Client: What surface of the target does this binder cover?

Consultant: A stretch of beta strands, with neighbouring loops and a short helix, on the flagellar assembly factor FliW from Bacillota. Every structure and every effect on binding here comes from a computer model's assessment of the interface, not from measurement.

Client: These are the sequences.

Target: MEVISMKSDRQGSNKLSFPWGIPGLEDYRQFTLTLLEADSPYYCLRSTDRPEIGLLLVNPFVLFRDYEFDLAEEVVAQLKIADQGQVAVLCAVNTSRGLDLATVNLLAPIVINTQNFLAKQVILNDRRYSLRAPLKINRGVDREVG

Starting minibinder: ELTYEELAEKYGLPYDSELKKEIKEIKEFNPDLSNEEVIFIAFLVLTNKDPKRRRRPEKFKESLKKILEKYDEFEKSSGYFAGPFFIFSQ

Co-folded model of the target and the binder:
């Protein structure tokens, strides 16, 4: 029943489906992604059911030049990724302690297939990346050990 | 309805051969999308592919600060908590 409904829906390109949910927001599976400001690397991801609930996201490659990771084969299959050109990556931003102390979740990127609008928050098994990477430390310099 | 060229200006994208190629590919696979939906996908894909456009963190931090102040004012004026921790952080 769900599969038929999802296949027949004419969802907009800025509406993302999270079939596996988002940790902490597991009750919400459909989100609207909007650009926070013209030409900005920041996005707002809002639940379609409760638009007051959502996440602030950022394009991590703008801020962390060496940020890279391999997607597990399971994730590639789940998101039906056939080509790297189909993939966009955004990371959650935590501003709860103010912008000067803002952090980026590099350990759990949100991976988006831009052709079918499936998305998943993927937890990496990679010790290089922090759940709370400070914005100031990684201002486009190369990442070194440590 | 706005044209692709008008939408590209709105989003801050140059209306060049790279954007025109991306528009063609998106429409080919997604013929039912509106012009704005196509430009949004193009913006996401092209800026994610070329992060050099976003290499001035100070400029982006100031823009983010203004936007977050607007959301913070909403919470204060409405008297609501931001819900269960999710509107502006995780």
């Amino acid at each position: 029943m769900e599969v038929i409904s999802m296949k027949s829906d004419r969802q907009g390109s800025n509406k993302l489906s999270f079939p596996w949910g988002i940790p902490g927001l597991e009750d919400y599976r459909q989100f609207t992604l909007t650009l926070l400001e013209a030409d900005s690397p920041y996005y707002c991801l809002r639940s379609t059911d409760r638009p007051e609930i959502g996440l602030l996201l950022v394009n991590p490659f703008v801020l962390f030049r060496d940020y890279e990771f391999d997607l597990a084969e399971e994730v590639v299959a789940q998101l039906k990724i056939a080509d790297q050109g189909q993939v966009a990556v955004l990371c959650a931003v935590n501003t709860s302690r103010g912008l000067d102390l803002a952090t980026v979740n590099l350990l759990a990127p949100i991976v988006i297939n831009t052709q079918n609008f499936l998305a998943k928050q993927v937890i990496l098994n990679d010790r290089r990346y922090s759940l709370r990477a400070p914005l100031k430390i990684n201002r486009g310099v190369d990442r070194e050990v440590g | 309805e706005l044209t692709y060229e008008e939408l590209a200006e709105k989003y801050g994208l140059p209306y060049d051969s790279e954007l025109k190629k991306e528009i063609k590919e998106i429409k080919e696979f997604n013929p039912d999308l509106s012009n704005e939906e196509v430009i949004f996908i193009a913006f996401l894909v092209l800026t994610n592919k070329d992060p050099k456009r976003r290499r001035r963190p100070e400029k982006f931090k100031e823009s983010l600060k203004k936007i977050l102040e607007k959301y913070d004012e909403f919470e204060k004026s409405s008297g609501y908590f931001a819900g269960p921790f999710f509107i502006f952080s995780q």

Each mutant is compared with the working design, the best so far. What about binder Pro57 to Phe with Pro84 to Trp?

Consultant: Pro57 rests on target Leu63, and Pro84 on target Ile53. Predicted binding is much weaker, with no reliable placement of the binder. Trading rigid prolines for bulky rings may disturb both backbone and fit, though neither replacement can be singled out.

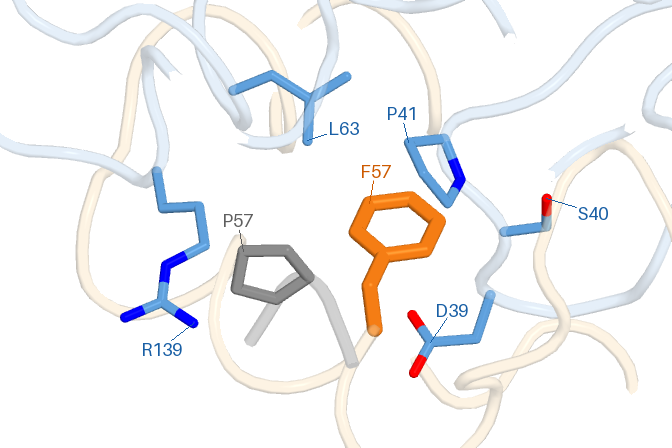
Pro57 to Phe, overlaid on the earlier pose near target Pro41 and Leu63, with the old side chain gray, the new one orange and target residues blue. Dashes in these pictures mark polar contacts in a single prediction; only those that persist from model to model count as bonds in the text.

Client: And Asn48 to Ala?

Consultant: Asn48 hydrogen-bonds to target Asn59 and the Val89 backbone, and lies against Phe61 and Ala88. The replacement is predicted to impair binding severely, leaving the pose uncertain. Alanine lacks the amide that probably anchors this end of the binder's third helix.

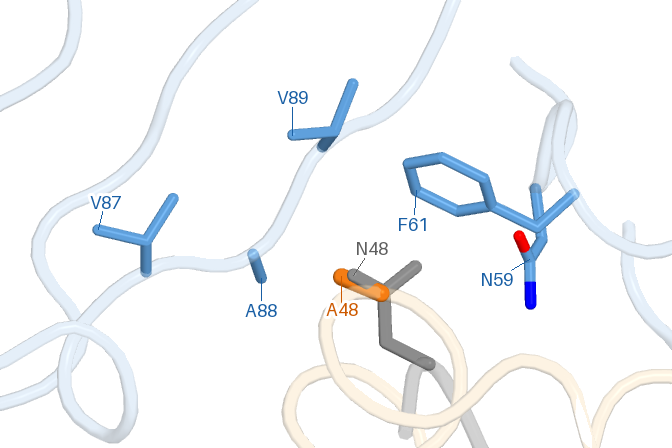
Asn48 to Ala, overlaid on the earlier pose by target Asn59, Phe61 and Val89.

Client: Arg53 to Pro with Ile87 to Ala?

Consultant: Arg53 has no consistent partner, and Ile87 grazes target Glu52, Ile53 and Leu56. Predicted binding is far weaker, and no dependable pose emerges. Such sparse contacts don't explain it; altered binder loops might.

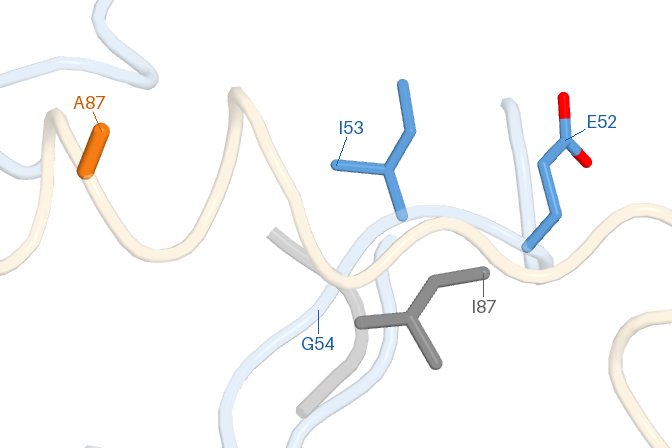
Ile87 to Ala, overlaid on the earlier pose near target Glu52 and Ile53.

Client: What happens with Leu44 to Phe and Ala82 to Phe?

Consultant: Leu44 nestles against target Tyr43, Ala88 and Leu90, while Ala82 makes no lasting contact. Together they are predicted to impair binding greatly, and the model cannot settle on a complex. A ring may overcrowd the leucine's site, but either replacement could be responsible.

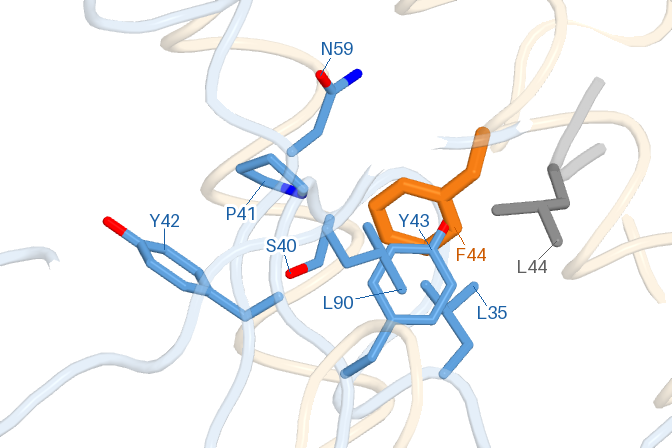
Leu44 to Phe, overlaid on the earlier pose among target Tyr43, Asn59 and Leu90.

Client: Ile41 to Glu?

Consultant: Ile41 leans on target Phe117. With glutamate, predicted binding is much weaker and the docking unreliable. A carboxylate probably pays dearly for giving up water beside that nonpolar ring. The starting sequence remains the working design.

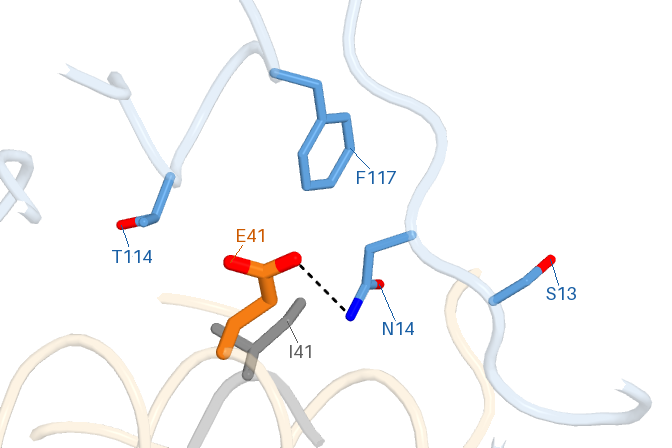
Ile41 to Glu beside target Thr114 and Phe117.

Client: How about Lys66 to Arg?

Consultant: Lys66, in the binder's fourth helix, has no regular contact with the target. Predicted binding is stronger, so this becomes the working design. The pose shifts and arginine brushes target Glu37. Its broad, positively charged tip may suit that acid, although the contact is faint.

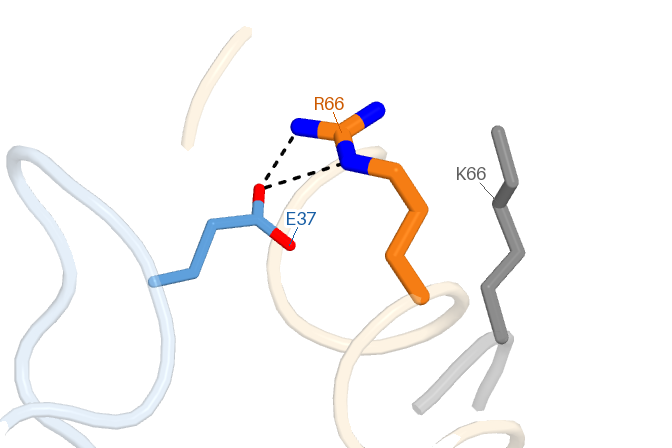
Lys66 to Arg near target Glu37.

Client: Leu64 to Met with Phe85 to Ile?

Consultant: Leu64 sits against target Tyr42 and Leu99, and Phe85 against target Leu25. This pair is predicted to impair binding heavily, with no trustworthy pose. Both positions stay hydrophobic, so shape may matter at one or both.

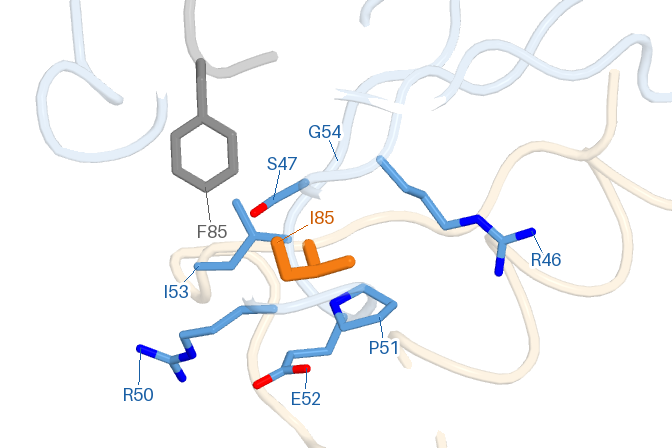
Phe85 to Ile, overlaid on the earlier pose near target Glu52, Ile53 and Gly54.

Client: Lys59 to Arg?

Consultant: Lys59 has no stable target partner. Predicted binding is essentially unchanged. The binder shifts, but arginine finds no partner either, which probably explains the indifference. Lysine stays.

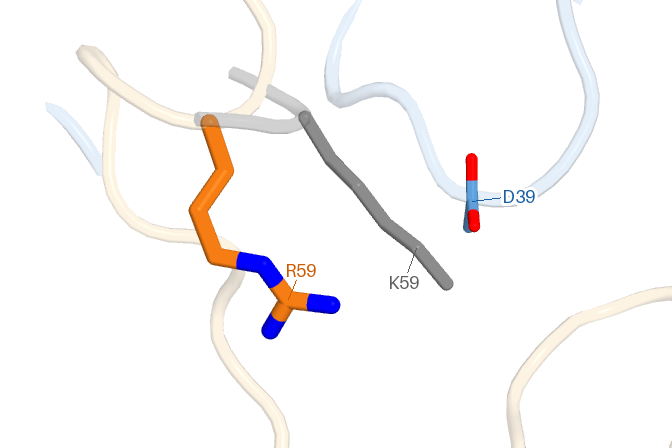
Lys59 to Arg near target Asp39.

Client: And Phe60 to Tyr?

Consultant: Phe60 lies on target Pro41. Tyrosine is predicted to improve binding and joins the working design. In a shifted pose it also reaches target Val62, and its backbone hydrogen-bonds to target Tyr42. Binder Arg53 takes over from Arg55 in pairing with target Asp39, and binder Lys49 bonds to the target's Val87 backbone. The benefit may come from this reseating, since no bond from the new hydroxyl to the target is evident.

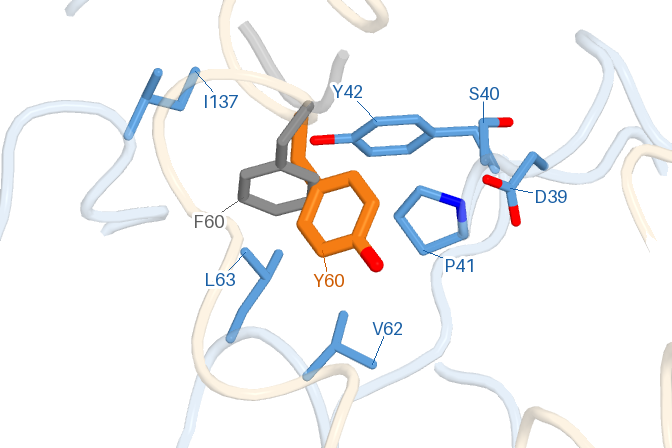
Phe60 to Tyr among target Pro41, Tyr42 and Val62.

Client: Phe88 to Met?

Consultant: Phe88 only skims target Pro23, Gly24 and Asn105. Predicted binding stays about level, and Phe88 is kept. Methionine just grazes Pro23, suggesting that this loop position asks little of its side chain.

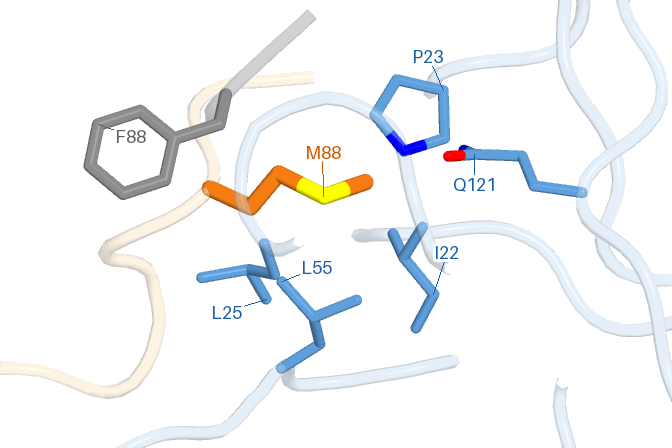
Phe88 to Met near target Pro23 and Leu25, with the old binder overlaid on the new pose.

Client: What does Phe43 to Glu do?

Consultant: Phe43 covers target Leu35, Asp39 and Tyr43. Predicted binding becomes far weaker. Glutamate forms a salt bridge with target Arg10, but the binder moves, and its Tyr11 loses hold of target Leu35 and Asp39. An ion pair apparently cannot repay the lost aromatic packing, and nearby Asp39 may repel the new charge.

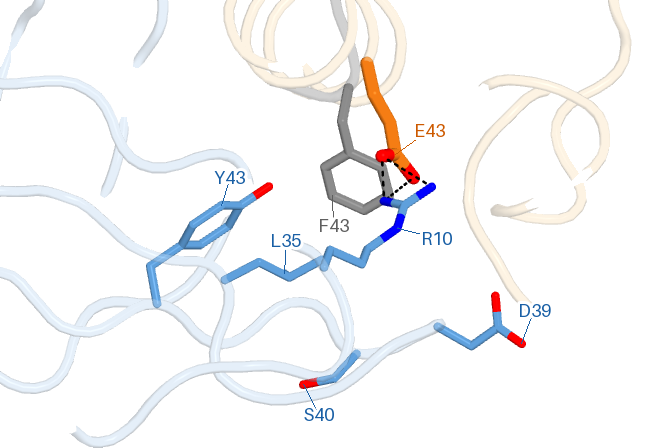
Phe43 to Glu among target Arg10, Leu35, Asp39 and Tyr43.

Client: Leu64 to Lys, on its own?

Consultant: Leu64 now touches target Tyr42, Leu99 and Leu135. Lysine is predicted to impair binding sharply. It scarcely reaches Tyr42, and in the altered pose binder Tyr11 and Asn48 lose backbone hydrogen bonds to the target. This hydrophobic patch probably favors a compact, uncharged side chain.

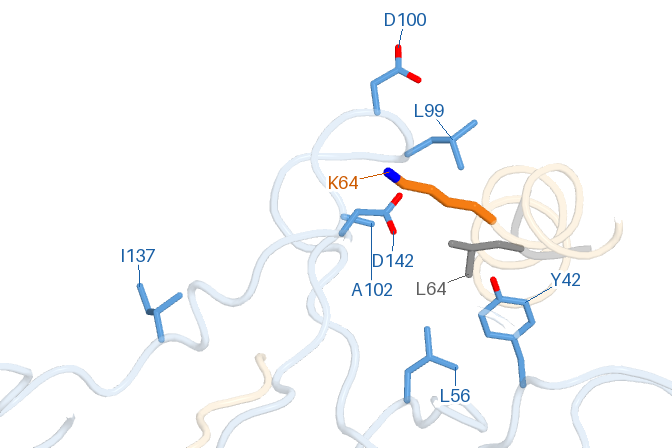
Leu64 to Lys near target Tyr42 and Leu99.

Client: Leu33 to Trp?

Consultant: Binder Leu33, in a loop, lightly touches target Phe117. Predicted binding is much weaker. Tryptophan presses on target Ser13, Asn14 and Phe117 and bonds to the Ser13 backbone, but binder Phe40 comes away from target Leu33 and Tyr43. The large ring seems to gain contacts at the edge by unseating the centre.

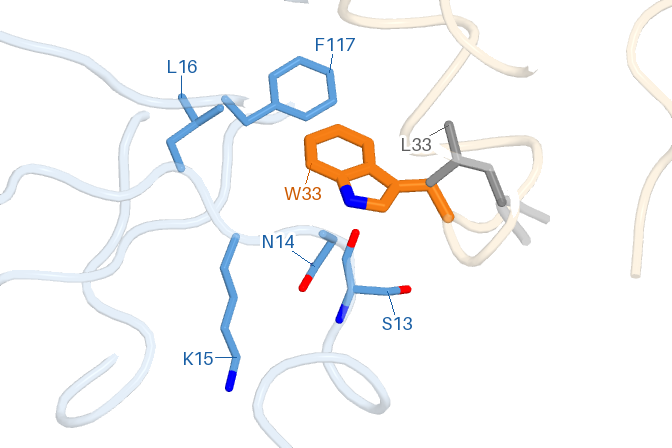
Leu33 to Trp beside target Ser13, Asn14 and Phe117.

Client: Ile67 to Trp?

Consultant: Ile67 fits against target Leu36, Glu37 and Tyr42. Here predicted binding is weaker. Tryptophan keeps Leu36 and reaches target Leu56, but leaves Glu37 and Tyr42, while binder Tyr11 and Asn48 again lose backbone bonds. Its bulk probably forces a poorer seating.

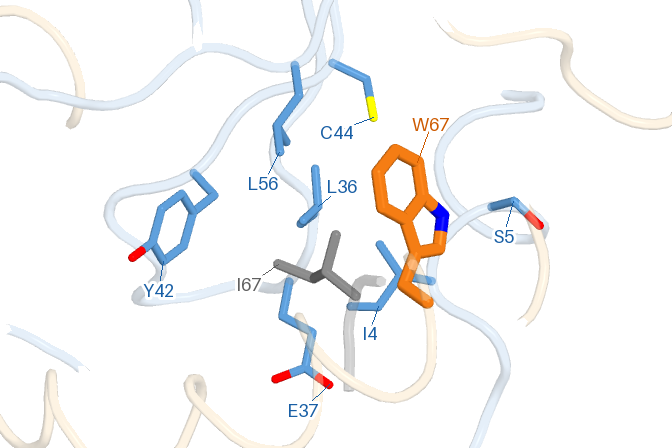
Ile67 to Trp among target Leu36, Tyr42 and Leu56.

Client: And Leu68 to Asn?

Consultant: Leu68 contacts target Thr95 and Leu99. Asparagine is predicted to impair binding. It hydrogen-bonds to Thr95 but lets go of Leu99, and the pose changes. The nonpolar contact appears worth more than the new bond, so the working design is unaltered.

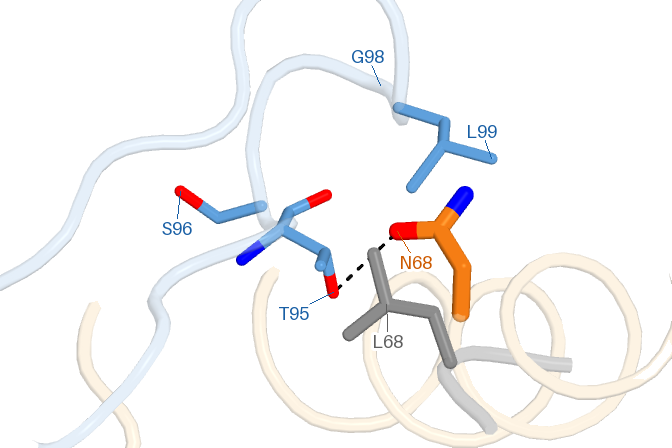
Leu68 to Asn near target Thr95 and Leu99, with the old binder overlaid on the new pose.

Client: Phe29 to Lys?

Consultant: Phe29, in the binder's second helix, rests on target Gln115. There is no real change in predicted binding, and Phe29 stays. The binder shifts, with lysine keeping that contact and adding a hydrogen bond. A polar partner like glutamine can presumably accommodate either side chain.

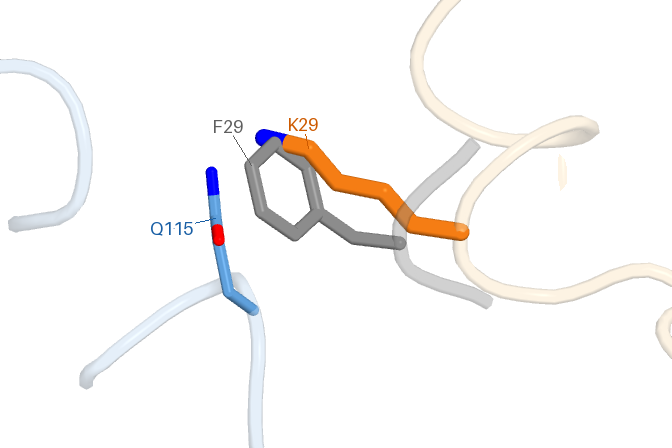
Phe29 to Lys beside target Gln115.

Client: What about Tyr60 to Trp?

Consultant: Tyr60 touches target Pro41 and Val62, with its backbone bonded to Tyr42. Predicted binding is much the same, so tyrosine remains. Tryptophan preserves these contacts in a shifted pose and adds target Ser40 and Leu63. There seems to be room for a larger ring, but no reward.

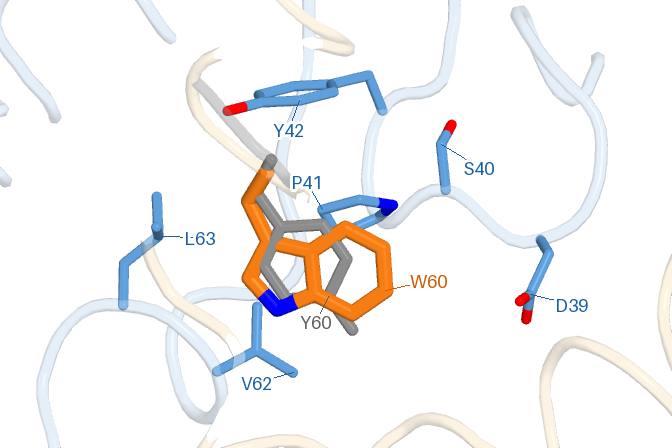
Tyr60 to Trp among target Ser40, Pro41, Val62 and Leu63.

Client: Arg55 to Gly with Lys61 to Leu?

Consultant: Arg55 currently has no persistent contact, and Lys61 lies against target Ile137. Predicted binding is stronger, and both enter the working design. As the pose shifts, Gly55 makes backbone hydrogen bonds with target Phe61 and Val62, while binder Arg54 and Arg56 also bond to the target's backbone. Leu61 settles on target Leu135 and Lys136, though binder Lys59 loses a salt bridge with target Asp39. Glycine may let the loop bend closer, and leucine may pack better, but their contributions cannot be separated.

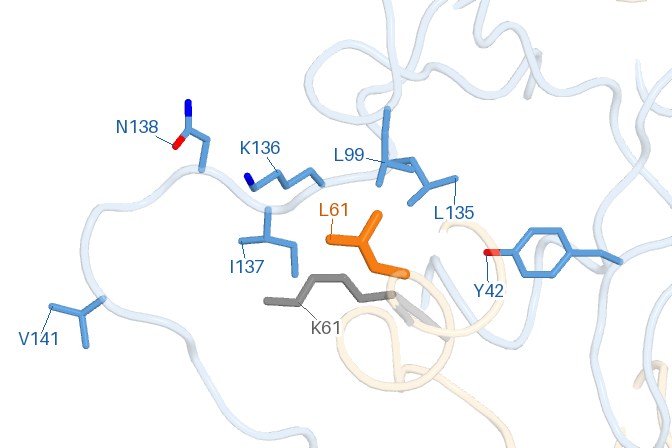
Lys61 to Leu near target Leu135, Lys136 and Ile137.

Client: Leu33 to Pro with Gln90 to Ser?

Consultant: Binder Leu33 now rests on target Ser13, and Gln90 glances off target Asn94 and Arg132. Predicted binding hardly moves, so neither is adopted. Neither new residue holds a target contact, suggesting that the old contacts are dispensable. At position 33, added bulk seems more troublesome than lost contact.

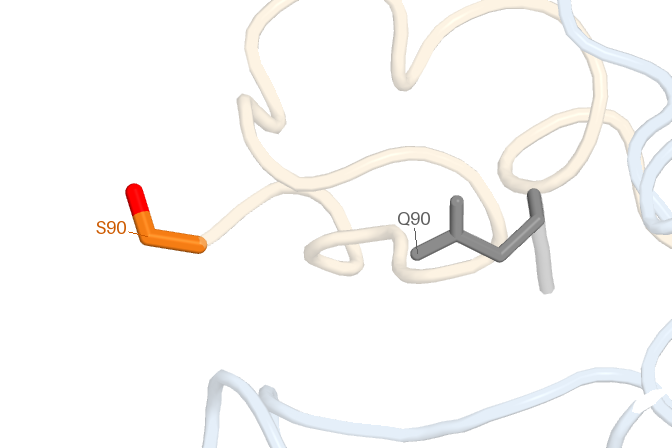
Gln90 to Ser, with the old binder overlaid on the new pose and no target residue close enough to draw.

Client: Which design comes out best overall?

Consultant: The one carrying Lys66 to Arg, Phe60 to Tyr, Arg55 to Gly and Lys61 to Leu. Its predicted binding is far stronger than the start's, and its interface is modelled with confidence. Arg66 now forms a salt bridge with target Glu37.

Final sequence: ELTYEELAEKYGLPYDSELKKEIKEIKEFNPDLSNEEVIFIAFLVLTNKDPKRRGRPEKYLESLKRILEKYDEFEKSSGYFAGPFFIFSQ

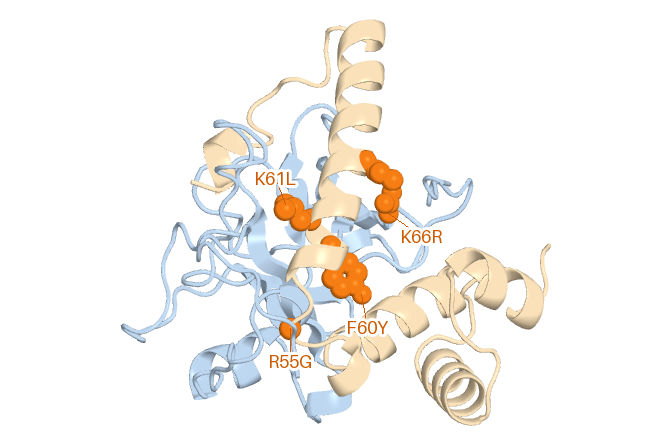
The final complex, with the target pale blue, the binder pale orange and side chains that differ from the start as orange spheres.

Client: So what does this target want from a binder?

Consultant: The predictions favor well-fitted nonpolar side chains on two binder helices. On the third, that means aromatic Phe43 over target Leu35 and Tyr43, Ile41 against target Phe117, and the amide of Asn48 by the target's Val89 backbone. Phe40 and Leu44 lie in the same patch, though neither is tested alone. On the fourth, Leu64, Ile67 and Leu68 supply medium-sized aliphatic groups for target Leu36, Tyr42 and Leu99.

Around that core, the predictions favor tyrosine or tryptophan at binder position 60, arginine at 66 facing target Glu37, and Gly55 together with Leu61, where the loop pairs with the target's backbone. Binder positions 29, 59 and 88 appear more forgiving. They disfavor charge at 41, 43 or 64, asparagine at 68, loss of the amide at 48, and tryptophan at 33 or 67. A new hydrogen bond or salt bridge is not expected to help if it costs the hydrophobic fit.